# Designing a minibinder against LCL3

The target is the TNase-like domain of the probable endonuclease LCL3 from Yarrowia lipolytica. Its binding site combines largely hydrophobic residues on strands with charged and polar residues on loops.

Target sequence: RTLFGRVTSVGDGDNFHFYHTPGGRLAGWGWLRPYPETNKRGLGKETLHIRLYGVDAPERPHFGRQGQPYGDEALEWLRSYILGRNVRVKLFSPDQYGRIVGGAKVWKLTGRKDVSTEMLKNGWGVKYEGKMGAEFNGKGKLFQKLEDHARKKKIGMFQQ

Starting binder, 64 residues: SSRETVYRMSALAVRFVLEWLYERPPSEWTDVDREQFPALKARLVEYDAEERAEYARTGIPPAQ

Computed backbone of the complex, before any changes:
Amino acid sequence: RTLFGRVTSVGDGDNFHFYHTPGGRLAGWGWLRPYPETNKRGLGKETLHIRLYGVDAPERPHFGRQGQPYGDEALEWLRSYILGRNVRVKLFSPDQYGRIVGGAKVWKLTGRKDVSTEMLKNGWGVKYEGKMGAEFNGKGKLFQKLEDHARKKKIGMFQQ
Amino acid sequence: SSRETVYRMSALAVRFVLEWLYERPPSEWTDVDREQFPALKARLVEYDAEERAEYARTGIPPAQ
């Protein structure tokens, strides 16, 4: 299932919230129907918390735990890349934390971009190595290639 | 807890997760899925009741 929406908050380097905009711009969003403000509380019933498929970003400090290096930089990259922008989100599966694993495509001047792919290209994520059944939308080999390239070229968090 | 996690989910998220679970046989559900399922159903009833109460108060039909 694929939804149109507008990114309303980005709190970490591999997840975000978006407000569902049924029918997208063709249904009047952005010219007949206003988009909600970013980082606004109480957007409620029509917002989803998306965990980006196939990738992990460096963990930020939380709940007394020390984060990984570049956690804030990965967050700022993702925030600058998608916050307040229109996205098309493919929903894959729920997780145990009330998030939905999904793939987000964002509209840029150079075309529609898969956010997970762009995270890897820019060195702000690694290929997800977690539990069995991880979702890669058929792009597992590509994701590994993109991570390997970013490591070799010392891009993003691989700068040393 | 599962109830706390479900309580914080949006109505759209609750509907998606329930639809996702109904498309699958219960034998394929994880332990977390089984634990959350009663809370998801209860949360949807709460959201439906809130929607109906808002409609009764405002006269504005719920969005589809």
């Amino acid at each position: 299932r694929t939804l149109f929406g507008r990114v309303t908050s980005v709190g970490d380097g591999d997840n975000f919230h978006f407000y569902h905009t049924p029918g997208g711009r063709l249904a009047g969003w952005g010219w007949l129907r206003p988009y909600p403000e970013t980082n606004k509380r109480g957007l409620g019933k029509e917002t989803l918390h998306i965990r980006l498929y196939g990738v992990d970003a460096p963990e930020r400090p939380h709940f007394g735990r020390q984060g990984q290096p570049y956690g804030d930089e990965a967050l700022e990259w993702l925030r600058s890349y998608i916050l307040g922008r229109n996205v098309r989100v493919k929903l894959f599966s729920p997780d145990q934390y009330g998030r939905i694993v999904g793939g987000a495509k964002v509209w840029k001047l150079t075309g529609r971009k898969d956010v997970s792919t762009e995270m890897l290209k820019n060195g702000w994520g690694v290929k997800y190595e977690g539990k069995m059944g991880a979702e890669f939308n058929g792009k597992g080999k590509l994701f590994q290639k993109l991570e390997d390239h970013a490591r070799k070229k010392k891009i993003g968090m691989f700068q040393q | 807890s599962s109830r706390e996690t479900v309580y914080r989910m949006s109505a759209l998220a609750v509907r998606f997760v329930l639809e996702w679970l109904y498309e699958r046989p219960p034998s394929e559900w994880t332990d977390v899925d089984r634990e959350q399922f009663p809370a998801l159903k209860a949360r949807l009833v709460e959201y439906d009741a809130e929607e109906r109460a808002e409609y009764a108060r405002t006269g504005i039909p719920p969005a589809q």

At the start, binder helix 2 lays L12, F16, V17 and W20 across the target's strands, while binder helices 1 and 3 reach the target loops bearing K45, Q96 and Y97. All structures and binding outcomes here are computational estimates, and none has been measured. Each candidate mutates the running best, initially the starting binder.

## 1. A11P and V45A

Is the A11P, V45A variant predicted to bind the target worse? No, about equally, so it is not kept. Proline in helix 2 rests against target K45 as alanine does, although binder L12 loses its backbone hydrogen bond to that lysine. Position 45 in binder helix 3 has no lasting contact either way.

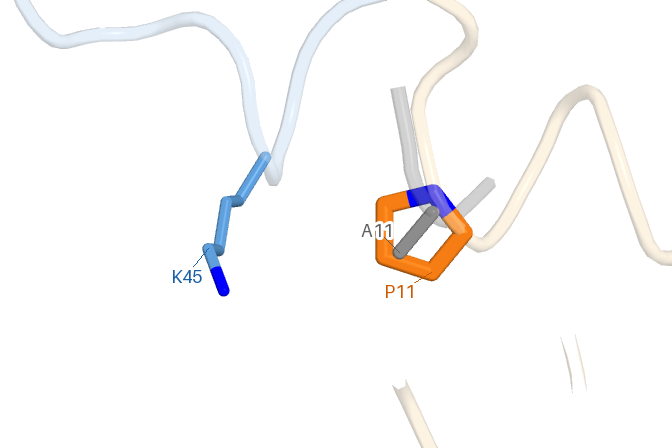
A11P beside target K45, with the old side chain gray, the new one orange and the target blue. Dashes in these pictures mark polar contacts in a single prediction; the discussion ignores those that don't recur across predictions.

## 2. V17M and E51L

How do V17M and E51L affect the computed favourability of binding? It goes down. Methionine in helix 2 keeps target P94 and reaches G98, while binder M9 loses G98 and T5 loses target Y97, perhaps through crowding. E51L removes a negative charge near target K45, so either mutation could be responsible.

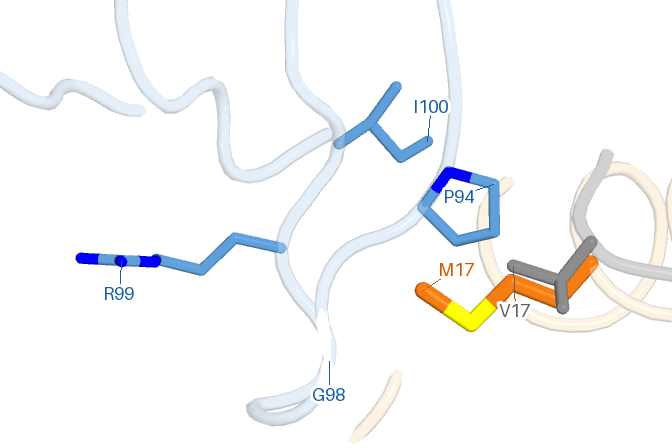
V17M with target P94, G98, R99 and I100.

## 3. R8N and W20Y

What is the predicted verdict on R8N with W20Y? Neutral, and the running best stands. Tyrosine covers target S93 and P94 as tryptophan does, but lacks its hydrogen bond to the target F92 backbone. Neither residue at binder position 8 engages the target steadily.

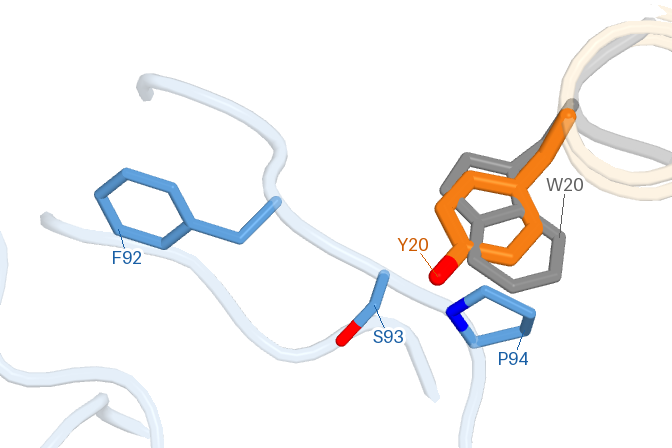
W20Y with target F92, S93 and P94.

## 4. T5K and A11Y

Are T5K and A11Y deleterious to modelled binding? Yes, they are. Threonine in helix 1 lies against target Y97, whereas lysine only grazes target Q96. Binder Y11 still meets target K45, but binder S10 and V32 lose their contacts with target K45 and Q96, respectively. The mutations' effects cannot be separated.

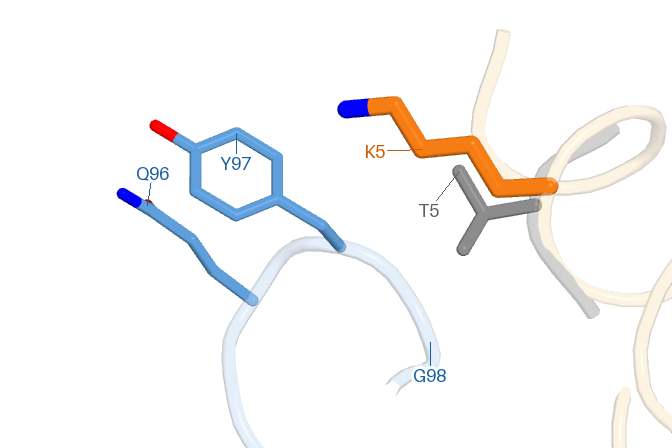
T5K with target Q96, Y97 and G98.

## 5. P25S

Does P25S give better predicted affinity than the running best has? No, about equal affinity, so proline stays. This loop position makes no sustained contact with either side chain. Elsewhere, binder R15 and E23 gain salt bridges to target E46 and R1 without evident benefit.

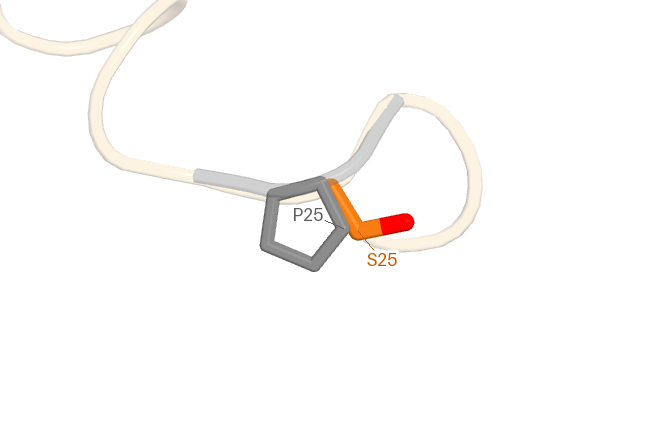
P25S, with no target residue near enough to draw.

## 6. F16A

Is the F16A variant expected to bind worse? Yes, far worse. Phenylalanine reaches from helix 2 to the hydrophobic target residues L91 and I100. With alanine, the binder cannot be placed reliably, which suggests that the ring is an anchor a methyl group cannot replace.

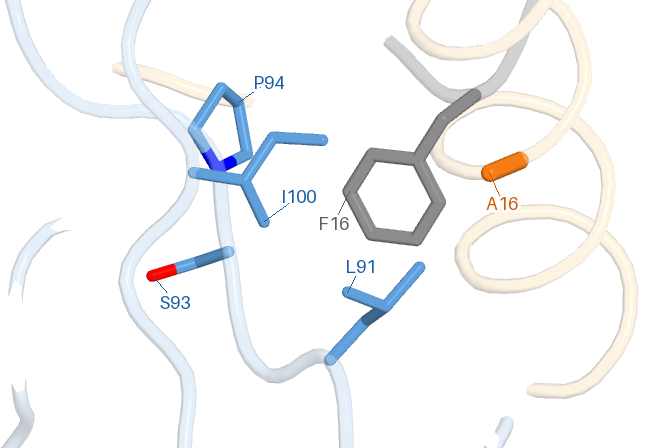
F16A with target L91, S93, P94 and I100.

## 7. F16W and V17L

How does the predicted favourability of binding respond to F16W and V17L? It goes down. Tryptophan retains target L91 and I100 and adds F92, S93 and P94, while leucine meets target P94 as valine does. The larger pair may fit less comfortably, but the contacts alone do not explain the loss.

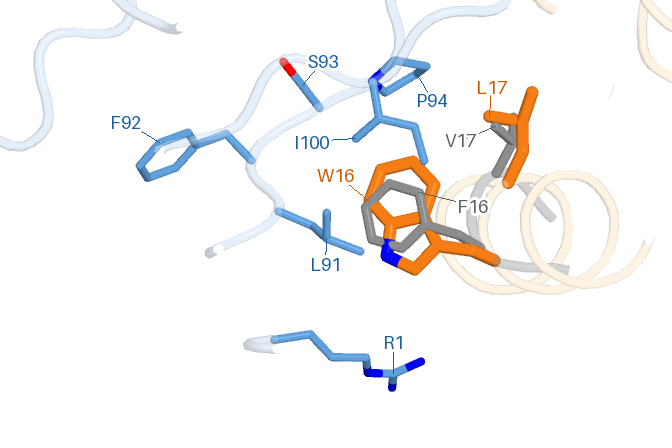
F16W and V17L with target R1, L91, F92, S93, P94 and I100.

## 8. W20Y

What is the computed verdict on W20Y alone? Neutral, so tryptophan remains. Tyrosine again preserves the packing against target S93 and P94 without bonding to the F92 backbone. That hydrogen bond seems dispensable, although new salt bridges from binder E23 and E54 to target R1 and K45 may compensate.

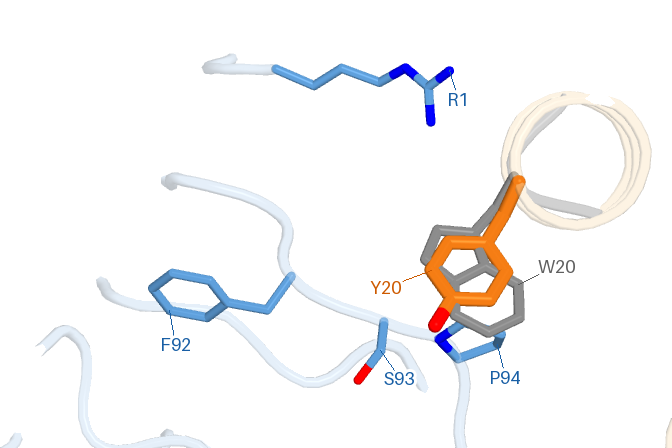
W20Y with target R1, F92, S93 and P94.

## 9. L12Y

Is L12Y predicted to be deleterious to binding? Yes, deleterious. Leucine in helix 2 nestles among target H20, E46 and L48, its backbone bonded to that of target K45. Tyrosine reaches target L3 and hydrogen-bonds to R1, but gives up E46 and the backbone bond. The longer side chain may push this stretch out of position.

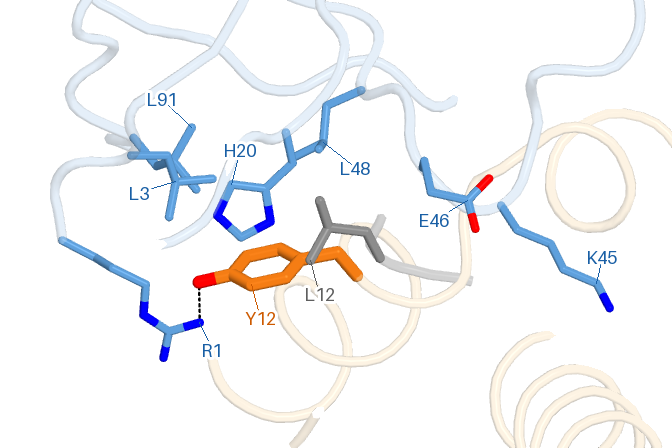
L12Y with target R1, L3, H20, K45, E46, L48 and L91.

## 10. S10D and F16I

Do S10D and F16I improve on the running best's modelled affinity? No, it is poorer. In the binder loop, serine touches target K45 and bonds to the T47 backbone, whereas aspartate bonds to the backbone of target H49. Isoleucine keeps target L91 but trades I100 for L48. The whole binder shifts, and neither mutation can be blamed alone.

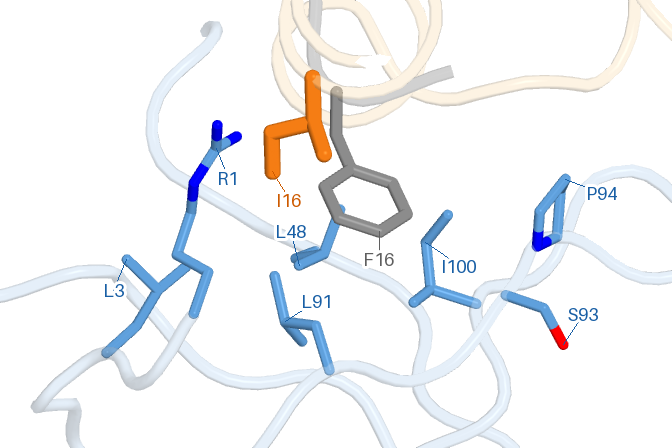
F16I with target R1, L3, L48, L91, S93, P94 and I100.

## 11. M9T

Is the M9T variant predicted to bind worse? Yes, far worse. Methionine extends from the loop after helix 1 to target G98, and with threonine no dependable binding arrangement emerges. Glycine leaves its backbone exposed, and a long, flexible side chain probably covers it better than a short, branched one.

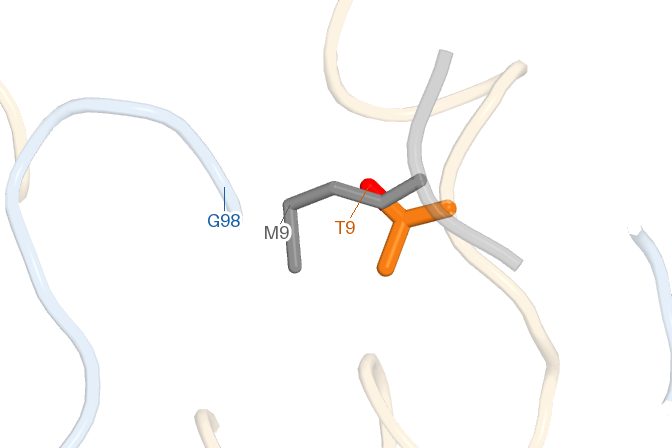
M9T with target G98.

## 12. T5L

How is the computed thermodynamic favourability of binding affected by T5L? It goes down. Leucine sits against target Y97 just as threonine does. Farther along, however, the backbone bond to target K45 moves from binder L12 to A11, and L12 trades target E46 for L3. The extra bulk may alter how helix 2 settles.

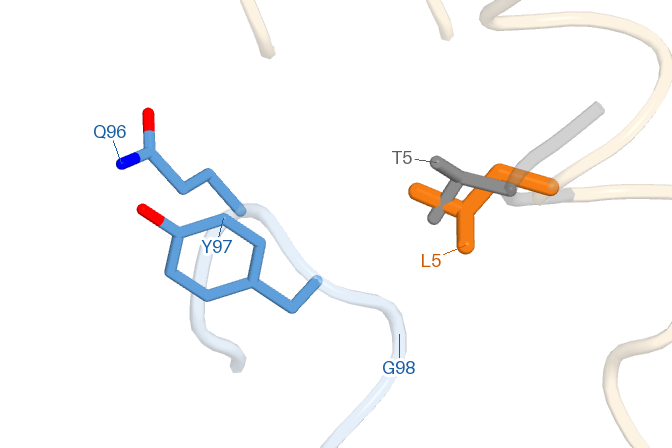
T5L with target Q96, Y97 and G98.

## 13. I60R

What is the predicted verdict on I60R? Beneficial, and this candidate becomes the running best. Neither residue at this loop position touches the target consistently, so contacts do not explain the gain. A charged side chain may simply suit the position better than a hydrophobic one.

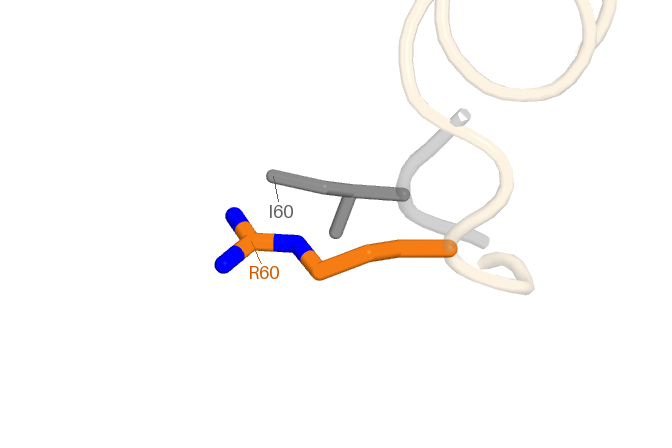
I60R, with no target residue near enough to draw.

## 14. R8N and A39Y

Are R8N and A39Y deleterious to predicted binding? No, together they are advantageous, and both join I60R in the running best. These positions, in helices 1 and 3, lack stable target contacts before and after, leaving the gain unexplained. R8N appears neutral alongside W20Y, but A39Y is never tested alone, so the credit stays with the pair.

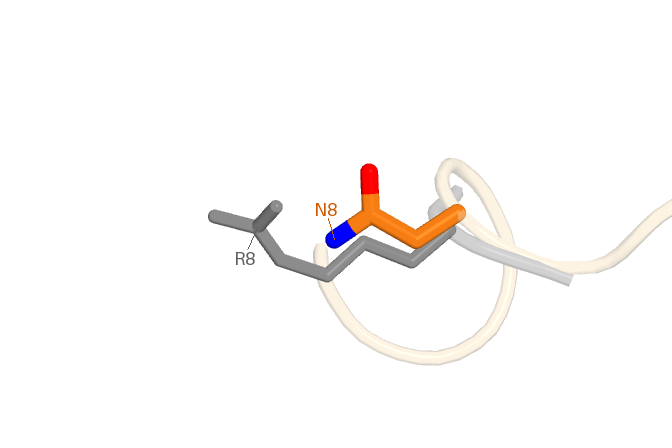
R8N, with no target residue within drawing range.

## 15. Y55F

Does Y55F give better computed affinity than the running best has? No, about equal affinity, and it is not adopted. The mutation removes a hydroxyl from helix 3, where neither ring maintains contact with the target.

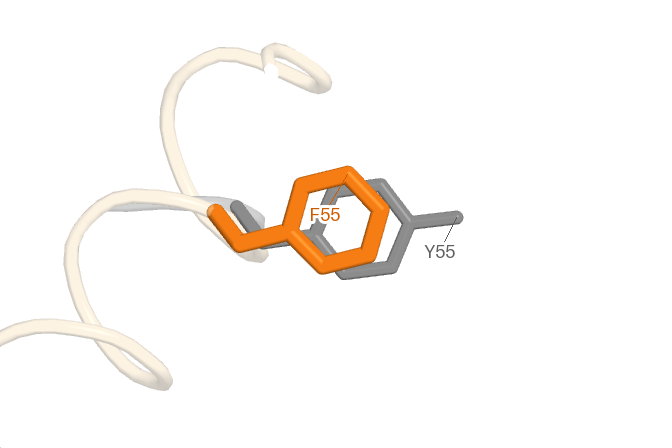
Y55F, with no target residue close enough to show.

## 16. D33Q

Is the D33Q variant expected to bind worse? No, better, and it becomes the running best. Neither aspartate nor glutamine at this helix 3 position has a regular partner on the target. Removing a negative charge beside binder V32, which meets target Q96, might help indirectly, but the contacts show no cause.

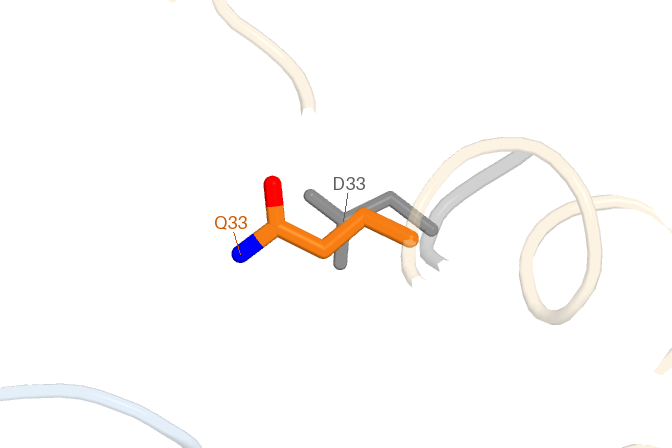
D33Q, with no target residue near enough to draw.

## 17. A56R

How does A56R affect the modelled favourability of binding? It is essentially unaffected, so alanine stays. Neither side chain engages the target from this spot in helix 3. Elsewhere, binder Q64 gains a hydrogen bond to target R33 while binder E19 loses its salt bridge to target R1, among changes that may offset one another.

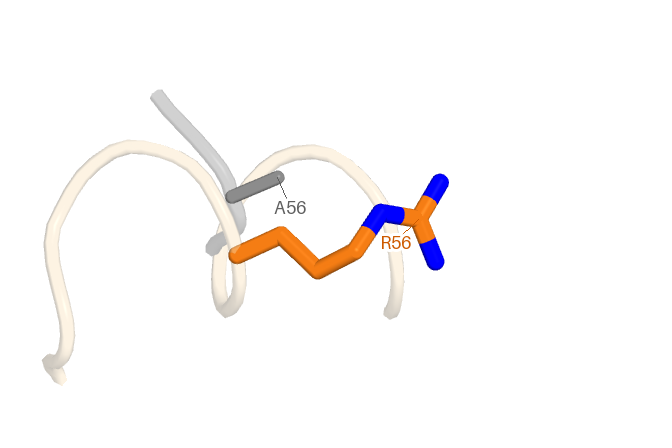
A56R, with no target residue within drawing range.

## 18. W20I

Is W20I deleterious to predicted binding? Yes, severely. Tryptophan covers target S93 and P94 and bonds to the F92 backbone, while isoleucine merely brushes P94. Binder Q36 also loses the hydrogen bond it makes to the target Q96 backbone in the running best. Since tyrosine is tolerated without the F92 bond, the missing aromatic surface is the likelier cause.

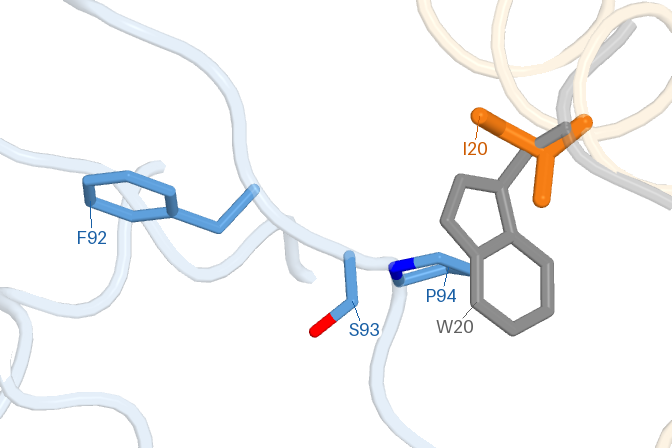
W20I with target F92, S93 and P94.

## 19. A13Y and W20F

What is the computed verdict on A13Y with W20F? Strongly detrimental. Alanine in helix 2 only skims target L48 and I100, whereas tyrosine presses on both, plus G98 and R99. Binder T5 and M9 lose target Y97 and G98, and binder L12 loses its backbone bond. Phenylalanine still covers target S93 and P94, so crowding by tyrosine is plausible, though neither mutation is isolated.

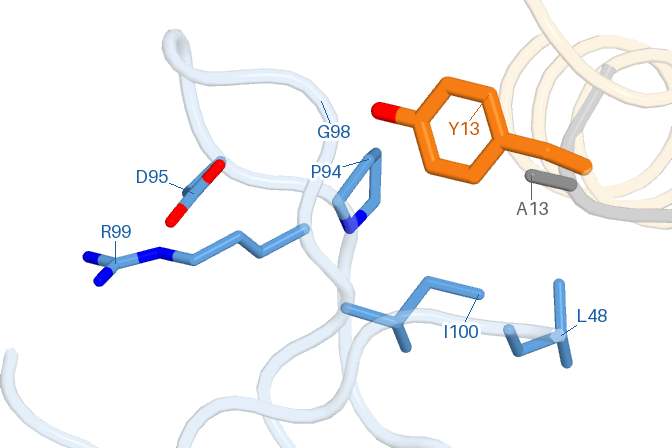
A13Y with target L48, P94, D95, G98, R99 and I100.

## The final design and what the target wants

The overall best is candidate 16, carrying R8N, D33Q, A39Y and I60R. It is predicted to bind far better than the start, with moderate confidence in the modelled interface.

Final sequence: SSRETVYNMSALAVRFVLEWLYERPPSEWTDVQREQFPYLKARLVEYDAEERAEYARTGRPPAQ

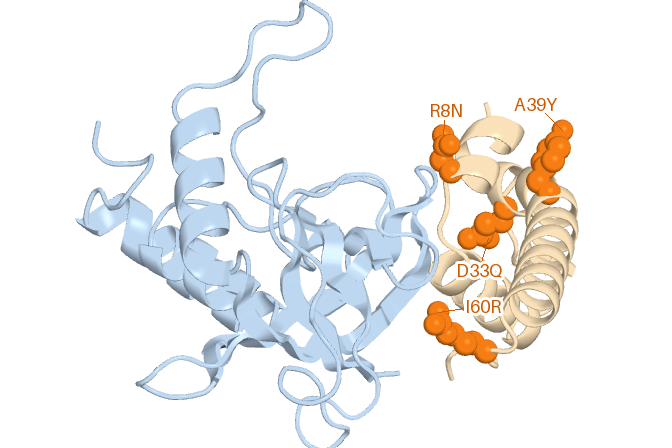
The final complex, with the target pale blue, the binder pale orange and side chains that differ from the start as orange spheres.

The predictions favour keeping the hydrophobic face of binder helix 2. That means leucine at 12 against target H20 and L48, phenylalanine at 16 against target L91 and I100, and tryptophan or tyrosine at 20 over target S93 and P94. Beside this face, they favour a long methionine at 9 on target G98 and a compact threonine at 5 on target Y97. The best design also retains polar links from binder S10 to the target T47 backbone and from binder E19 to target R1.

The predictions argue against shrinking the side chains at binder positions 9 and 16, removing the ring at 20, or enlarging 5 and 12. Extra bulk at 13 and 17 also looks unhelpful, though that evidence comes from paired mutations. Added contacts do not guarantee better predicted binding: the gains here all come from positions without steady target contact, with the interface side chains left in place.